A leucine lies in a strand near the end of the target chain, a greasy side chain only two positions from a charged glutamate. The target is the single-stranded DNA-binding protein from Pricia, and the binder is a nanobody of 112 residues.

Target: MNAIKNRVQLIGNLGQDPEIVTLESGSKLARFSLATSDYYKNVKGEKVEDTQWHNIVAWGKTAEIVESYLTKGKQVAVEGKLIHRSYENTEGEKKYTTEIRCNELLMLGK

Starting nanobody: EVQLVESGGGLVQAGGSLRLSCVASGISSGLRTMAWYRQPPGNERDWVATILGGITVYADSVKGRFTVSRDNAKNTLYLQMNSLEPEDTATYYCWDFRNAIWGQGTLVTVSS

The predicted pose of the binder on its target:
């Protein structure tokens, strides 16, 4: 199985309600940001929260589940793979983004 | 048609143990990502434990006392509940992500 070659597992909270798009083909796309928080002590001994944001993308049936169950603040477990993409912005600059294509997810709470 | 059937609930004294089972029938593909939830009397359904991608995750209220496991050959999800407390009284449900279905529930009552 190729799952080990590109596999991401995250537990975090949604930053906003998911964005749902229905393409002309009829396919659904869901996008949401997922916050993961770590804590460490700085050089002064103070506890500091380090929050990372992850762009999650889901297609098809997974997108329908996102639409039906996920709202801002929900805690979820996500399993998927990293997708590194590039694009040119409106000013012609090449930009890079990292997305996680969600294969499976579960709500960890209400 | 895919169905999830929970069993193993019952009346138990505080400090006791129960093992719940969730058996899937009508499955054409294996079970992979599943979870246990519970609904205390008069309250909303709340998350208990998850198996996702081979890892297990637990709600803080049950961590160290409950263990989730899965037997794919039997299409069965288990919840081993130890050191039960009256606050664990609830109807317990299993959920399967891929089929987007709930079981019918099994009642656990923990007496003091």
């Amino acid at each position: 199985m190729n799952a080990i070659k590109n596999r991401v597992q995250l537990i975090g909270n949604l930053g906003q309600d998911p964005e749902i798009v229905t393409l002309e083909s009829g396919s659904k796309l869901a996008r949401f940001s997922l916050a993961t928080s770590d804590y460490y002590k700085n050089v002064k001994g103070e506890k500091v929260e380090d929050t990372q944001w992850h762009n999650i993308v889901a297609w098809g049936k997974t997108a329908e589940i996102v639409e039906s169950y996920l709202t801002k603040g929900k805690q979820v477990a996500v399993e998927g793979k990293l997708i590194h993409r590039s694009y040119e912005n409106t000013e012609g600059e090449k930009k890079y983004t990292t997305e996680i294509r969600c294969n499976e997810l579960l709500m960890l709470g209400k | 048609e895919v169905q999830l059937v929970e069993s193993g609930g019952g009346l138990v004294q505080a400090g006791g143990s129960l093992r719940l089972s969730c058996v899937a029938s009508g499955i054409s593909s294996g079970l992979r990502t599943m979870a246990w939830y519970r609904q205390p009397p008069g309250n909303e359904r709340d998350w208990v434990a998850t198996i996702l991608g081979g890892i297990t995750v637990y709600a803080d209220s049950v961590k160290g006392r409950f263990t989730v496991s899965r037997d794919n050959a039997k299409n069965t999800l288990y919840l081993q509940m130890n050191s039960l407390e009256p606050e664990d009284t609830a109807t317990y449900y299993c959920w399967d992500f891929r089929n987007a279905i709930w079981g019918q529930g099994t009642l656990v009552t923990v007496s003091s």

Every structure and outcome here is a model's prediction, plausible but untested by experiment. Each candidate makes one or two swaps in the reference, the best binder so far. Residues are numbered sequentially along each chain, not by an antibody scheme. The first reference is the starting nanobody, which the model cannot place reliably on the target.

## Candidate 1: position 51

We swap Ile51 to Trp in CDR2, where the isoleucine has no established contacts. Introducing the tryptophan decreases predicted affinity. The binder's placement remains uncertain, so there are no contacts to explain the drop.

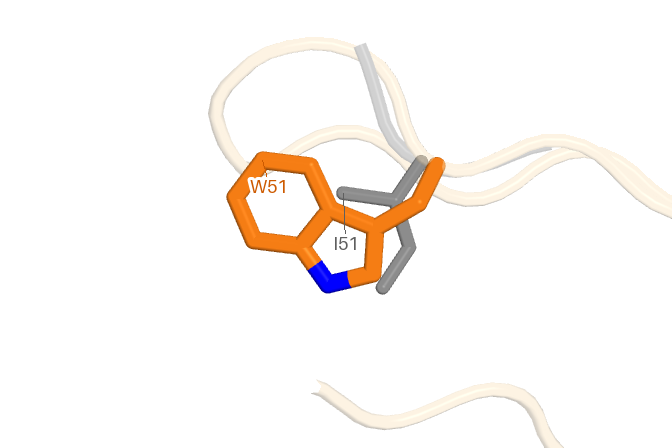
Ile51 to Trp, with the old side chain in gray and the new in orange; target residues are blue in these close-ups, though none is near enough to appear here. Throughout, dashed lines are the polar contacts of just the one model drawn; some don't hold up in repeat predictions, and the text doesn't count them.

## Candidate 2: position 100

In CDR3 we swap Ala100 to Val; the alanine has no known partner on the target. Carrying valine, the binder is impaired in modelled binding relative to the reference. A slightly larger hydrophobic group is not enough to give it a definite position.

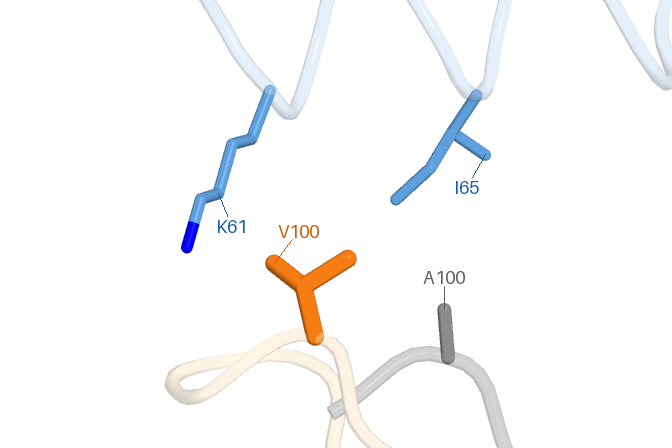
Ala100 to Val, with target Lys61 and Ile65.

## Candidate 3: positions 32 and 50

Here the swaps are Arg32 to Glu in CDR1 and Thr50 to Glu in CDR2, neither site having reliable contacts. The variant is expected to bind less strongly than the reference. It is considerably more negative, but with its placement still unresolved we cannot blame a particular repulsion.

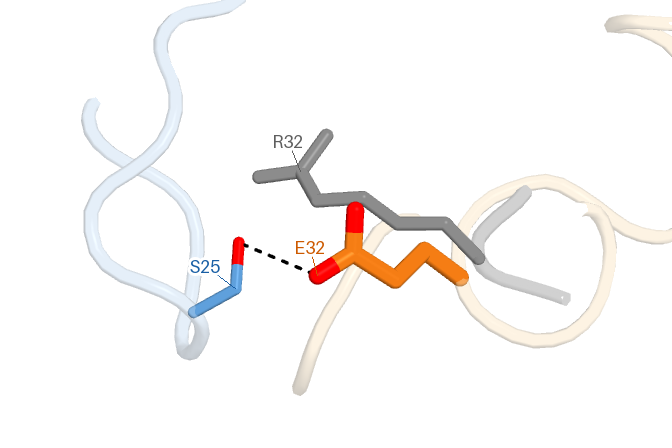
Arg32 to Glu, with the old binder laid onto the new pose and target Ser25 drawn.

## Candidate 4: positions 55 and 98

Next come Ile55 to Tyr in CDR2 and Arg98 to Tyr in CDR3, again with no dependable contacts beforehand. Swap in both tyrosines and we end up with a weaker predicted binder. Tyrosine is common in antibody interfaces, yet these rings bring no settled binding mode, and their effects cannot be separated.

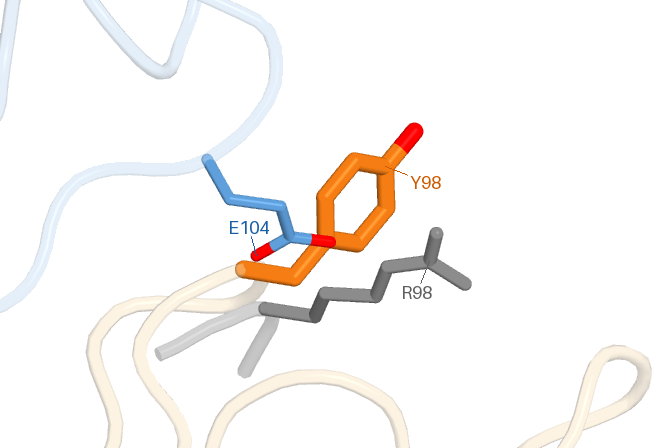
Arg98 to Tyr, with target Glu104.

## Candidate 5: positions 53 and 99

We pair Gly53 to Arg in CDR2 with Asn99 to Glu in CDR3. What the old residues touch is unknown. The computed outcome is a loss of binding. The model still cannot place the nanobody, which leaves the cause open.

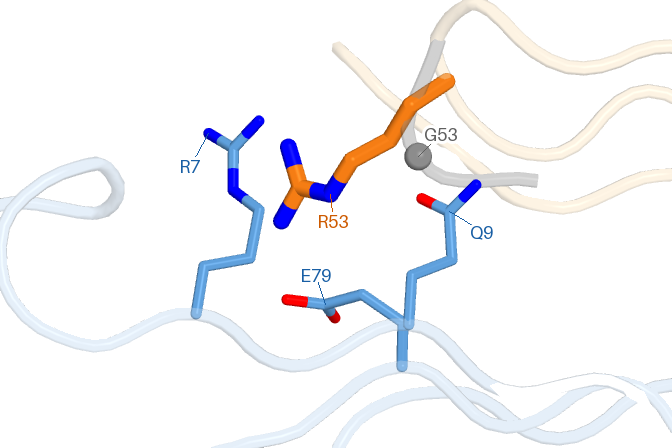
Gly53 to Arg, with target Arg7, Gln9 and Glu79.

## Candidate 6: position 52

The swap is Leu52 to Phe, exchanging a branched CDR2 side chain with no assigned contacts for an aromatic ring. This variant shows reduced binding in the model. Its position is uncertain too, so the starting nanobody remains the reference.

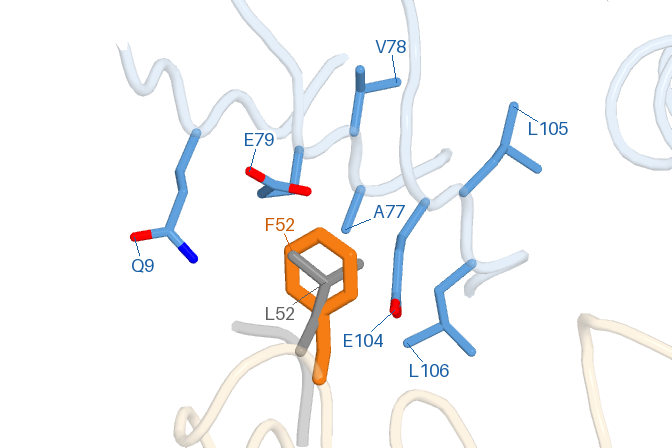
Leu52 to Phe, with target Gln9, Ala77, Val78, Glu79 and Glu104 through Leu106.

## Candidate 7: positions 52 and 97

Now Leu52 to Phe comes with Phe97 to Ala in CDR3. Neither original residue has a defined partner. Introducing the pair greatly increases predicted affinity, and this candidate becomes the reference.

The nanobody now takes a well-defined position. Its Phe52 lies against target Gln9, Leu10, Ile11, Ala77, Val78 and Leu106, a largely nonpolar patch of strands that suits a flat ring. Its Ala97 sits against target Glu104 and Leu106. Since Phe52 alone does not help, removing the ring at 97 is what distinguishes this candidate from the previous one, probably by letting the binder approach the strand closely. Whether Ala97 would suffice alone is untested.

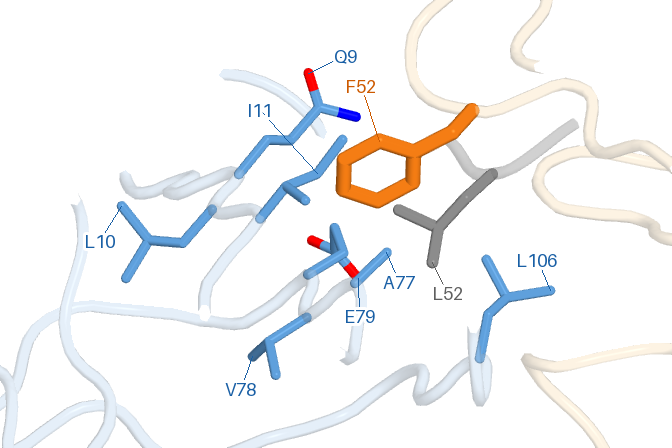
Leu52 to Phe, with target Gln9 through Ile11, Ala77 through Glu79, and Leu106.

## Candidate 8: positions 52 and 97

We swap Phe52 to Met and Ala97 to Arg, replacing the ring on the nonpolar patch and the methyl group beside target Glu104 and Leu106. Carrying both, the binder is severely impaired in predicted binding. It no longer has a reliable placement. Arginine may be too large for its spot, despite the nearby acid, and methionine may cover the patch poorly; either or both could be responsible.

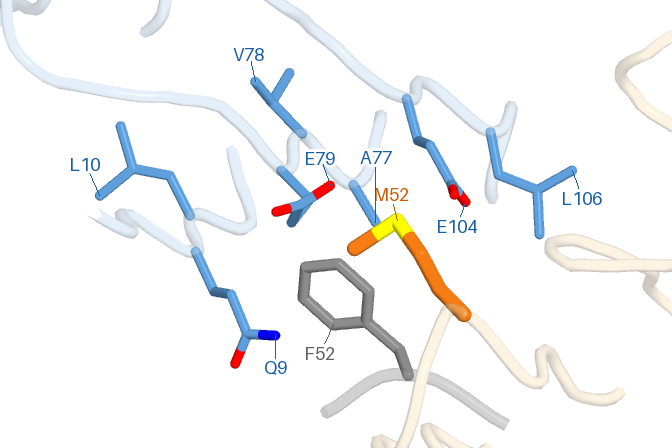
Phe52 to Met, with target Gln9, Leu10, Ala77 through Glu79, Glu104 and Leu106.

## Candidate 9: positions 57 and 100

The swaps are Val57 to Leu in CDR2 and Ala100 to Val. Val57 has no consistent contact, while Ala100 rests on target Ile65, in a helix. The variant is predicted to bind far more strongly than the reference, and both swaps are carried forward.

Leu57 just grazes target Ile11. Val100 keeps the contact with target Ile65 and reaches Lys61, while the binder's Trp95 loses its contact with target Met107. Fuller coverage of the helix is a plausible reason for the gain, though neither swap is isolated here. Recall that Val100 is unfavorable in candidate 2: a swap's value may depend on the binder already being seated.

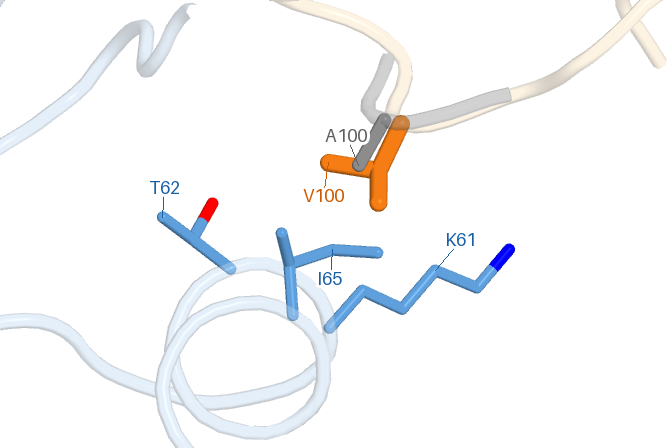
Ala100 to Val, with target Lys61, Thr62 and Ile65.

## Candidate 10: position 53

We swap Gly53 to Asn, where the glycine only brushes target Gln9. With asparagine swapped in, the binder ends up weaker in the model. Yet Asn53 hydrogen-bonds to target Arg7 and Gln9 and presses against the latter. The contacts do not explain the loss; perhaps the loop needs the backbone freedom of glycine.

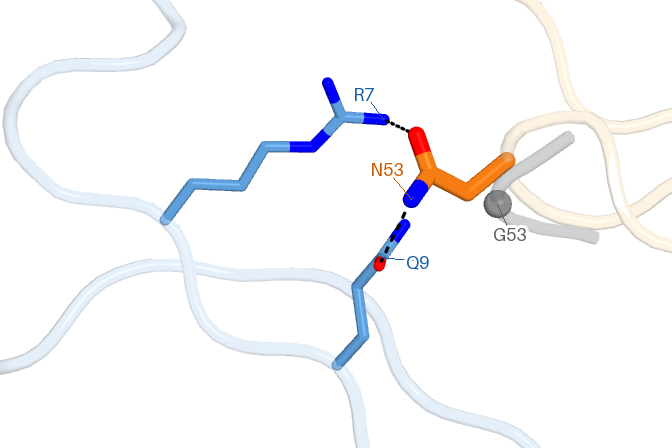
Gly53 to Asn, with target Arg7 and Gln9.

## Candidate 11: position 98

Arg98 to Ser removes a side chain that forms salt bridges with target Glu79 and Glu104 and lies along Glu104. The predicted outcome is no real change in binding, and the reference keeps its arginine. Ser98 still touches target Glu104 and hydrogen-bonds to it, and the binder's Arg32 is no longer close to the like charge of target Arg7. That relief may offset the lost salt bridges, or the bridges may be worth little to begin with.

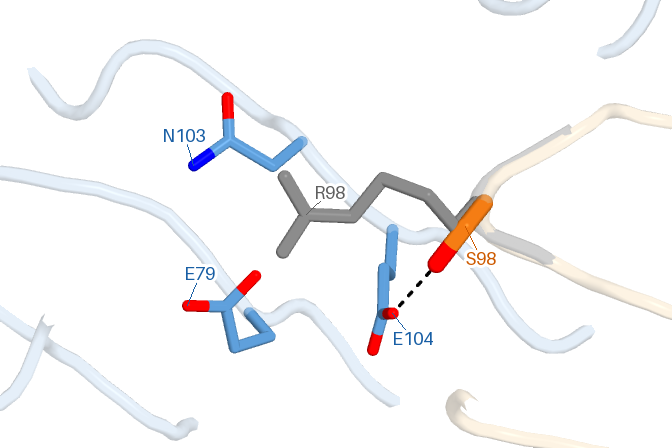
Arg98 to Ser, with target Glu79, Asn103 and Glu104.

## Candidate 12: position 98

Arg98 to Asn replaces the same partner of target Glu79 and Glu104 with an amide. This variant shows reduced computed binding. Like serine, asparagine touches and hydrogen-bonds to target Glu104, so its own contacts do not account for the difference. One possibility is that it gives up the salt bridges without relieving the repulsion between binder Arg32 and target Arg7.

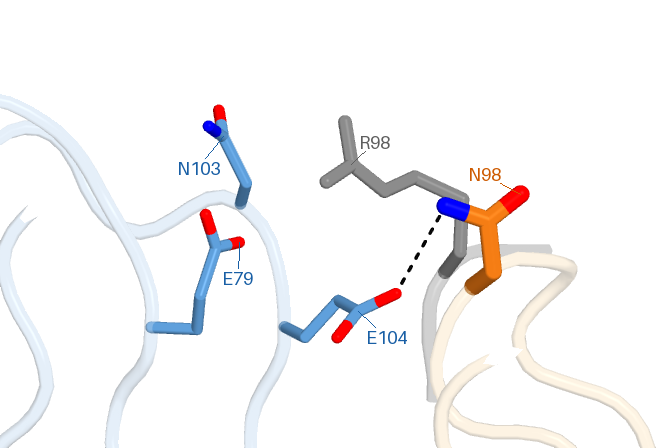
Arg98 to Asn, with target Glu79, Asn103 and Glu104.

## Candidate 13: position 52

We swap Phe52 to Val. In the current reference the ring covers target Gln9, Ile11, Ala77 and Val78. Introducing valine sharply decreases predicted affinity. Val52 meets only target Leu106, which suggests that being hydrophobic is not enough: the side chain must also reach across the patch.

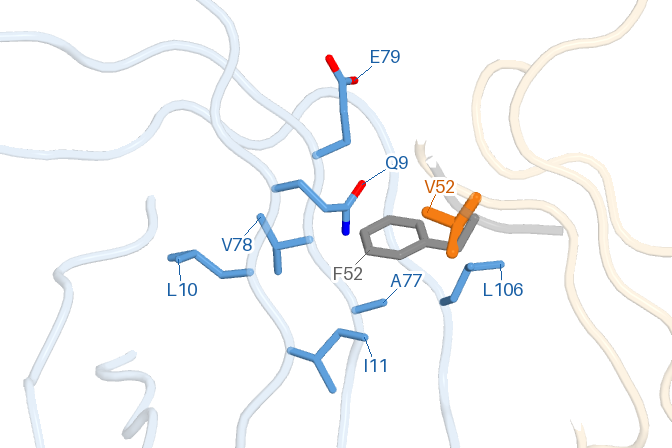
Phe52 to Val, with target Gln9 through Ile11, Ala77 through Glu79, and Leu106.

## Candidate 14: position 52

Phe52 to Asn puts a small polar group in place of the ring on that same patch. Carrying asparagine, the binder is greatly impaired in modelled binding. Asn52 makes only glancing contact with target Arg7 and Gln9. It seems to lack both the size and the nonpolar surface to cover target Ile11, Ala77 and Val78.

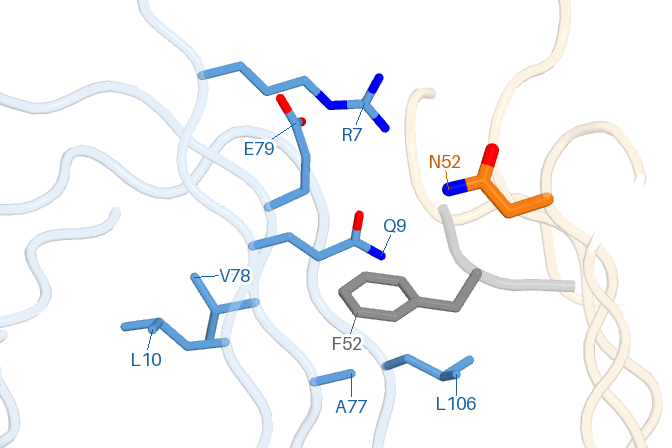
Phe52 to Asn, with target Arg7, Gln9, Leu10, Ala77 through Glu79, and Leu106.

## Candidate 15: positions 52 and 100

We combine Phe52 to Tyr, on the strand patch, with Val100 to Ile, where valine touches target Lys61 and Ile65. The variant is expected to bind far less strongly than the reference.

Tyr52 lies against target Gln9, Ile11, Ala77 and Leu106 and hydrogen-bonds to the backbone of Leu10 and Val78. Ile100 keeps the helix contacts and adds target Thr62. Nothing in these contacts explains so large a loss. Burying a hydroxyl may be costly, or either enlargement may crowd the interface, but we cannot tell which swap matters.

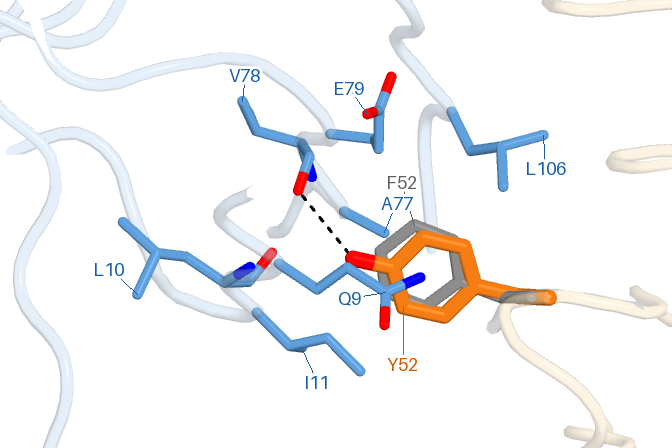
Phe52 to Tyr, with target Gln9 through Ile11, Ala77 through Glu79, and Leu106.

## Candidate 16: position 53

Gly53 to Arg places a long cation where glycine skims target Gln9. Swap it in and we have a weaker predicted binder. Arg53 rests on target Gln9 and Glu79 and forms salt bridges with Glu79 and Glu104, while the binder's Phe52 gains contact with Glu79. However, Arg53 also approaches target Arg7. Repulsion may contribute, but since neutral asparagine also loses, giving up glycine is the likelier shared cause.

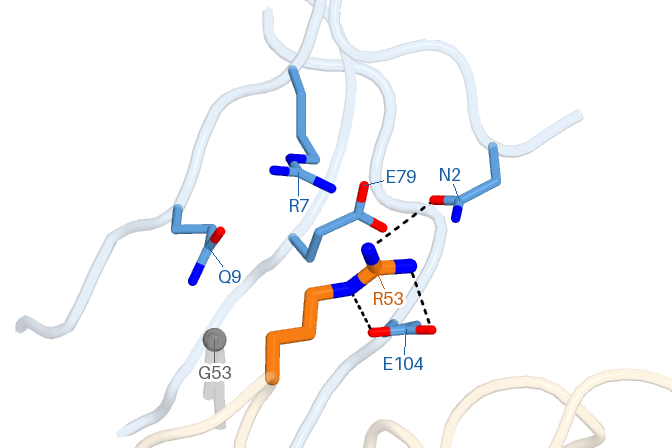
Gly53 to Arg, with target Asn2, Arg7, Gln9, Glu79 and Glu104.

## Candidate 17: positions 33 and 52

The swaps are Thr33 to Asn in CDR1 and Phe52 to Gln. Thr33 hydrogen-bonds to target Glu104 and touches Glu104 and Leu106; Phe52 covers its usual patch. The modelled outcome is a loss of binding.

Asn33 hydrogen-bonds to target Glu79 and Glu104 and stays against Leu106, while binder Arg98 loses its salt bridge to Glu79. Gln52 touches target Gln9 and Leu106 but leaves Ile11, Ala77 and Val78. That uncovered surface is a reasonable suspect, though this pair alone cannot settle the matter.

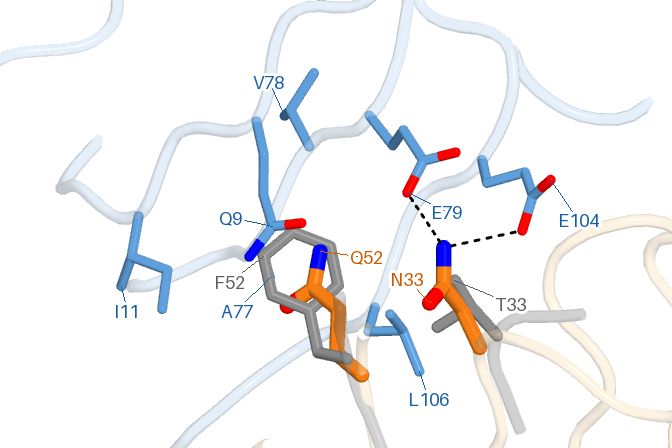
Phe52 to Gln and Thr33 to Asn, with target Gln9, Ile11, Ala77 through Glu79, Glu104 and Leu106.

## Candidate 18: position 33

We make Thr33 to Asn alone, replacing the threonine that meets target Glu104 and Leu106. This variant shows improved predicted binding and becomes the reference.

Asn33 again hydrogen-bonds to target Glu79 and Glu104 and touches Leu106. Its amide probably serves the pair of acids better than a short hydroxyl can. The neighbors adjust as well: binder Arg32 takes over the salt bridge to target Glu79 from Arg98, Thr50 shifts from target Leu106 to Leu108, and Trp95 gains contact with Leu106. The comparison also points to Gln52 as the cause of the loss in candidate 17.

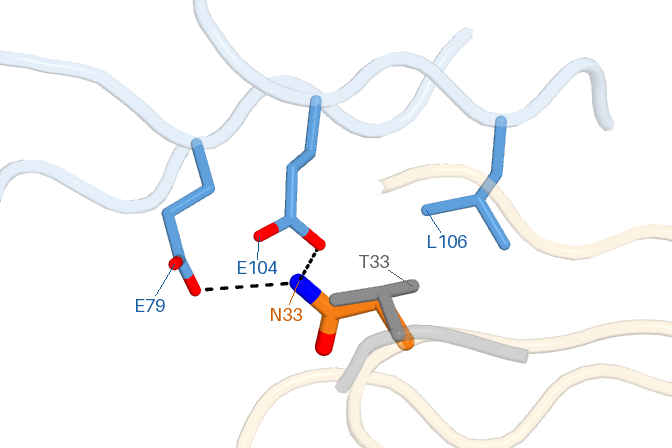
Thr33 to Asn, with target Glu79, Glu104 and Leu106.

## What the target wants

Candidate 18 is the best design overall, with a confidently modelled interface and far stronger predicted binding than the start. It carries Thr33 to Asn, Leu52 to Phe, Val57 to Leu, Phe97 to Ala and Ala100 to Val.

Final nanobody: EVQLVESGGGLVQAGGSLRLSCVASGISSGLRNMAWYRQPPGNERDWVATIFGGITLYADSVKGRFTVSRDNAKNTLYLQMNSLEPEDTATYYCWDARNVIWGQGTLVTVSS

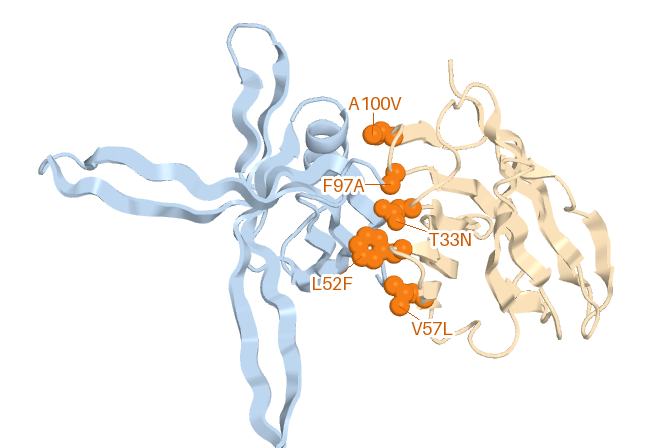
The whole final complex, with the target in pale blue, the binder in pale orange and the side chains that differ from the start as orange spheres.

The predictions favor a nonpolar center gathered around target Leu106, which binder residues 33, 52, 95 and 97 all touch. Position 52 is best served by phenylalanine, spanning target Gln9, Ile11, Ala77 and Val78, and position 97 by a small residue such as alanine. Valine at 100 suits the helix at target Lys61 and Ile65; it arrives with Leu57, so they share the credit.

At the acidic pair, target Glu79 and Glu104, the predictions favor an amide donor at binder position 33. Binder Arg32 forms salt bridges to both acids, though it sits close to target Arg7. Position 98 tolerates arginine or serine better than asparagine.

Several binder residues that are never swapped complete the modelled interface. Trp95 touches target Ile65 and hydrogen-bonds to the backbone of Leu105. Tyr37 and Trp102 lie against target Met107, with Tyr37 also bonding to its backbone. Trp47 and Thr50 meet target Leu108, and Trp47 reaches Gly109.

The predictions argue against smaller or polar residues at 52, bulk at 97, replacing Gly53, and combining Tyr52 with Ile100. On this target, added hydrogen bonds and salt bridges do not by themselves mean stronger predicted binding.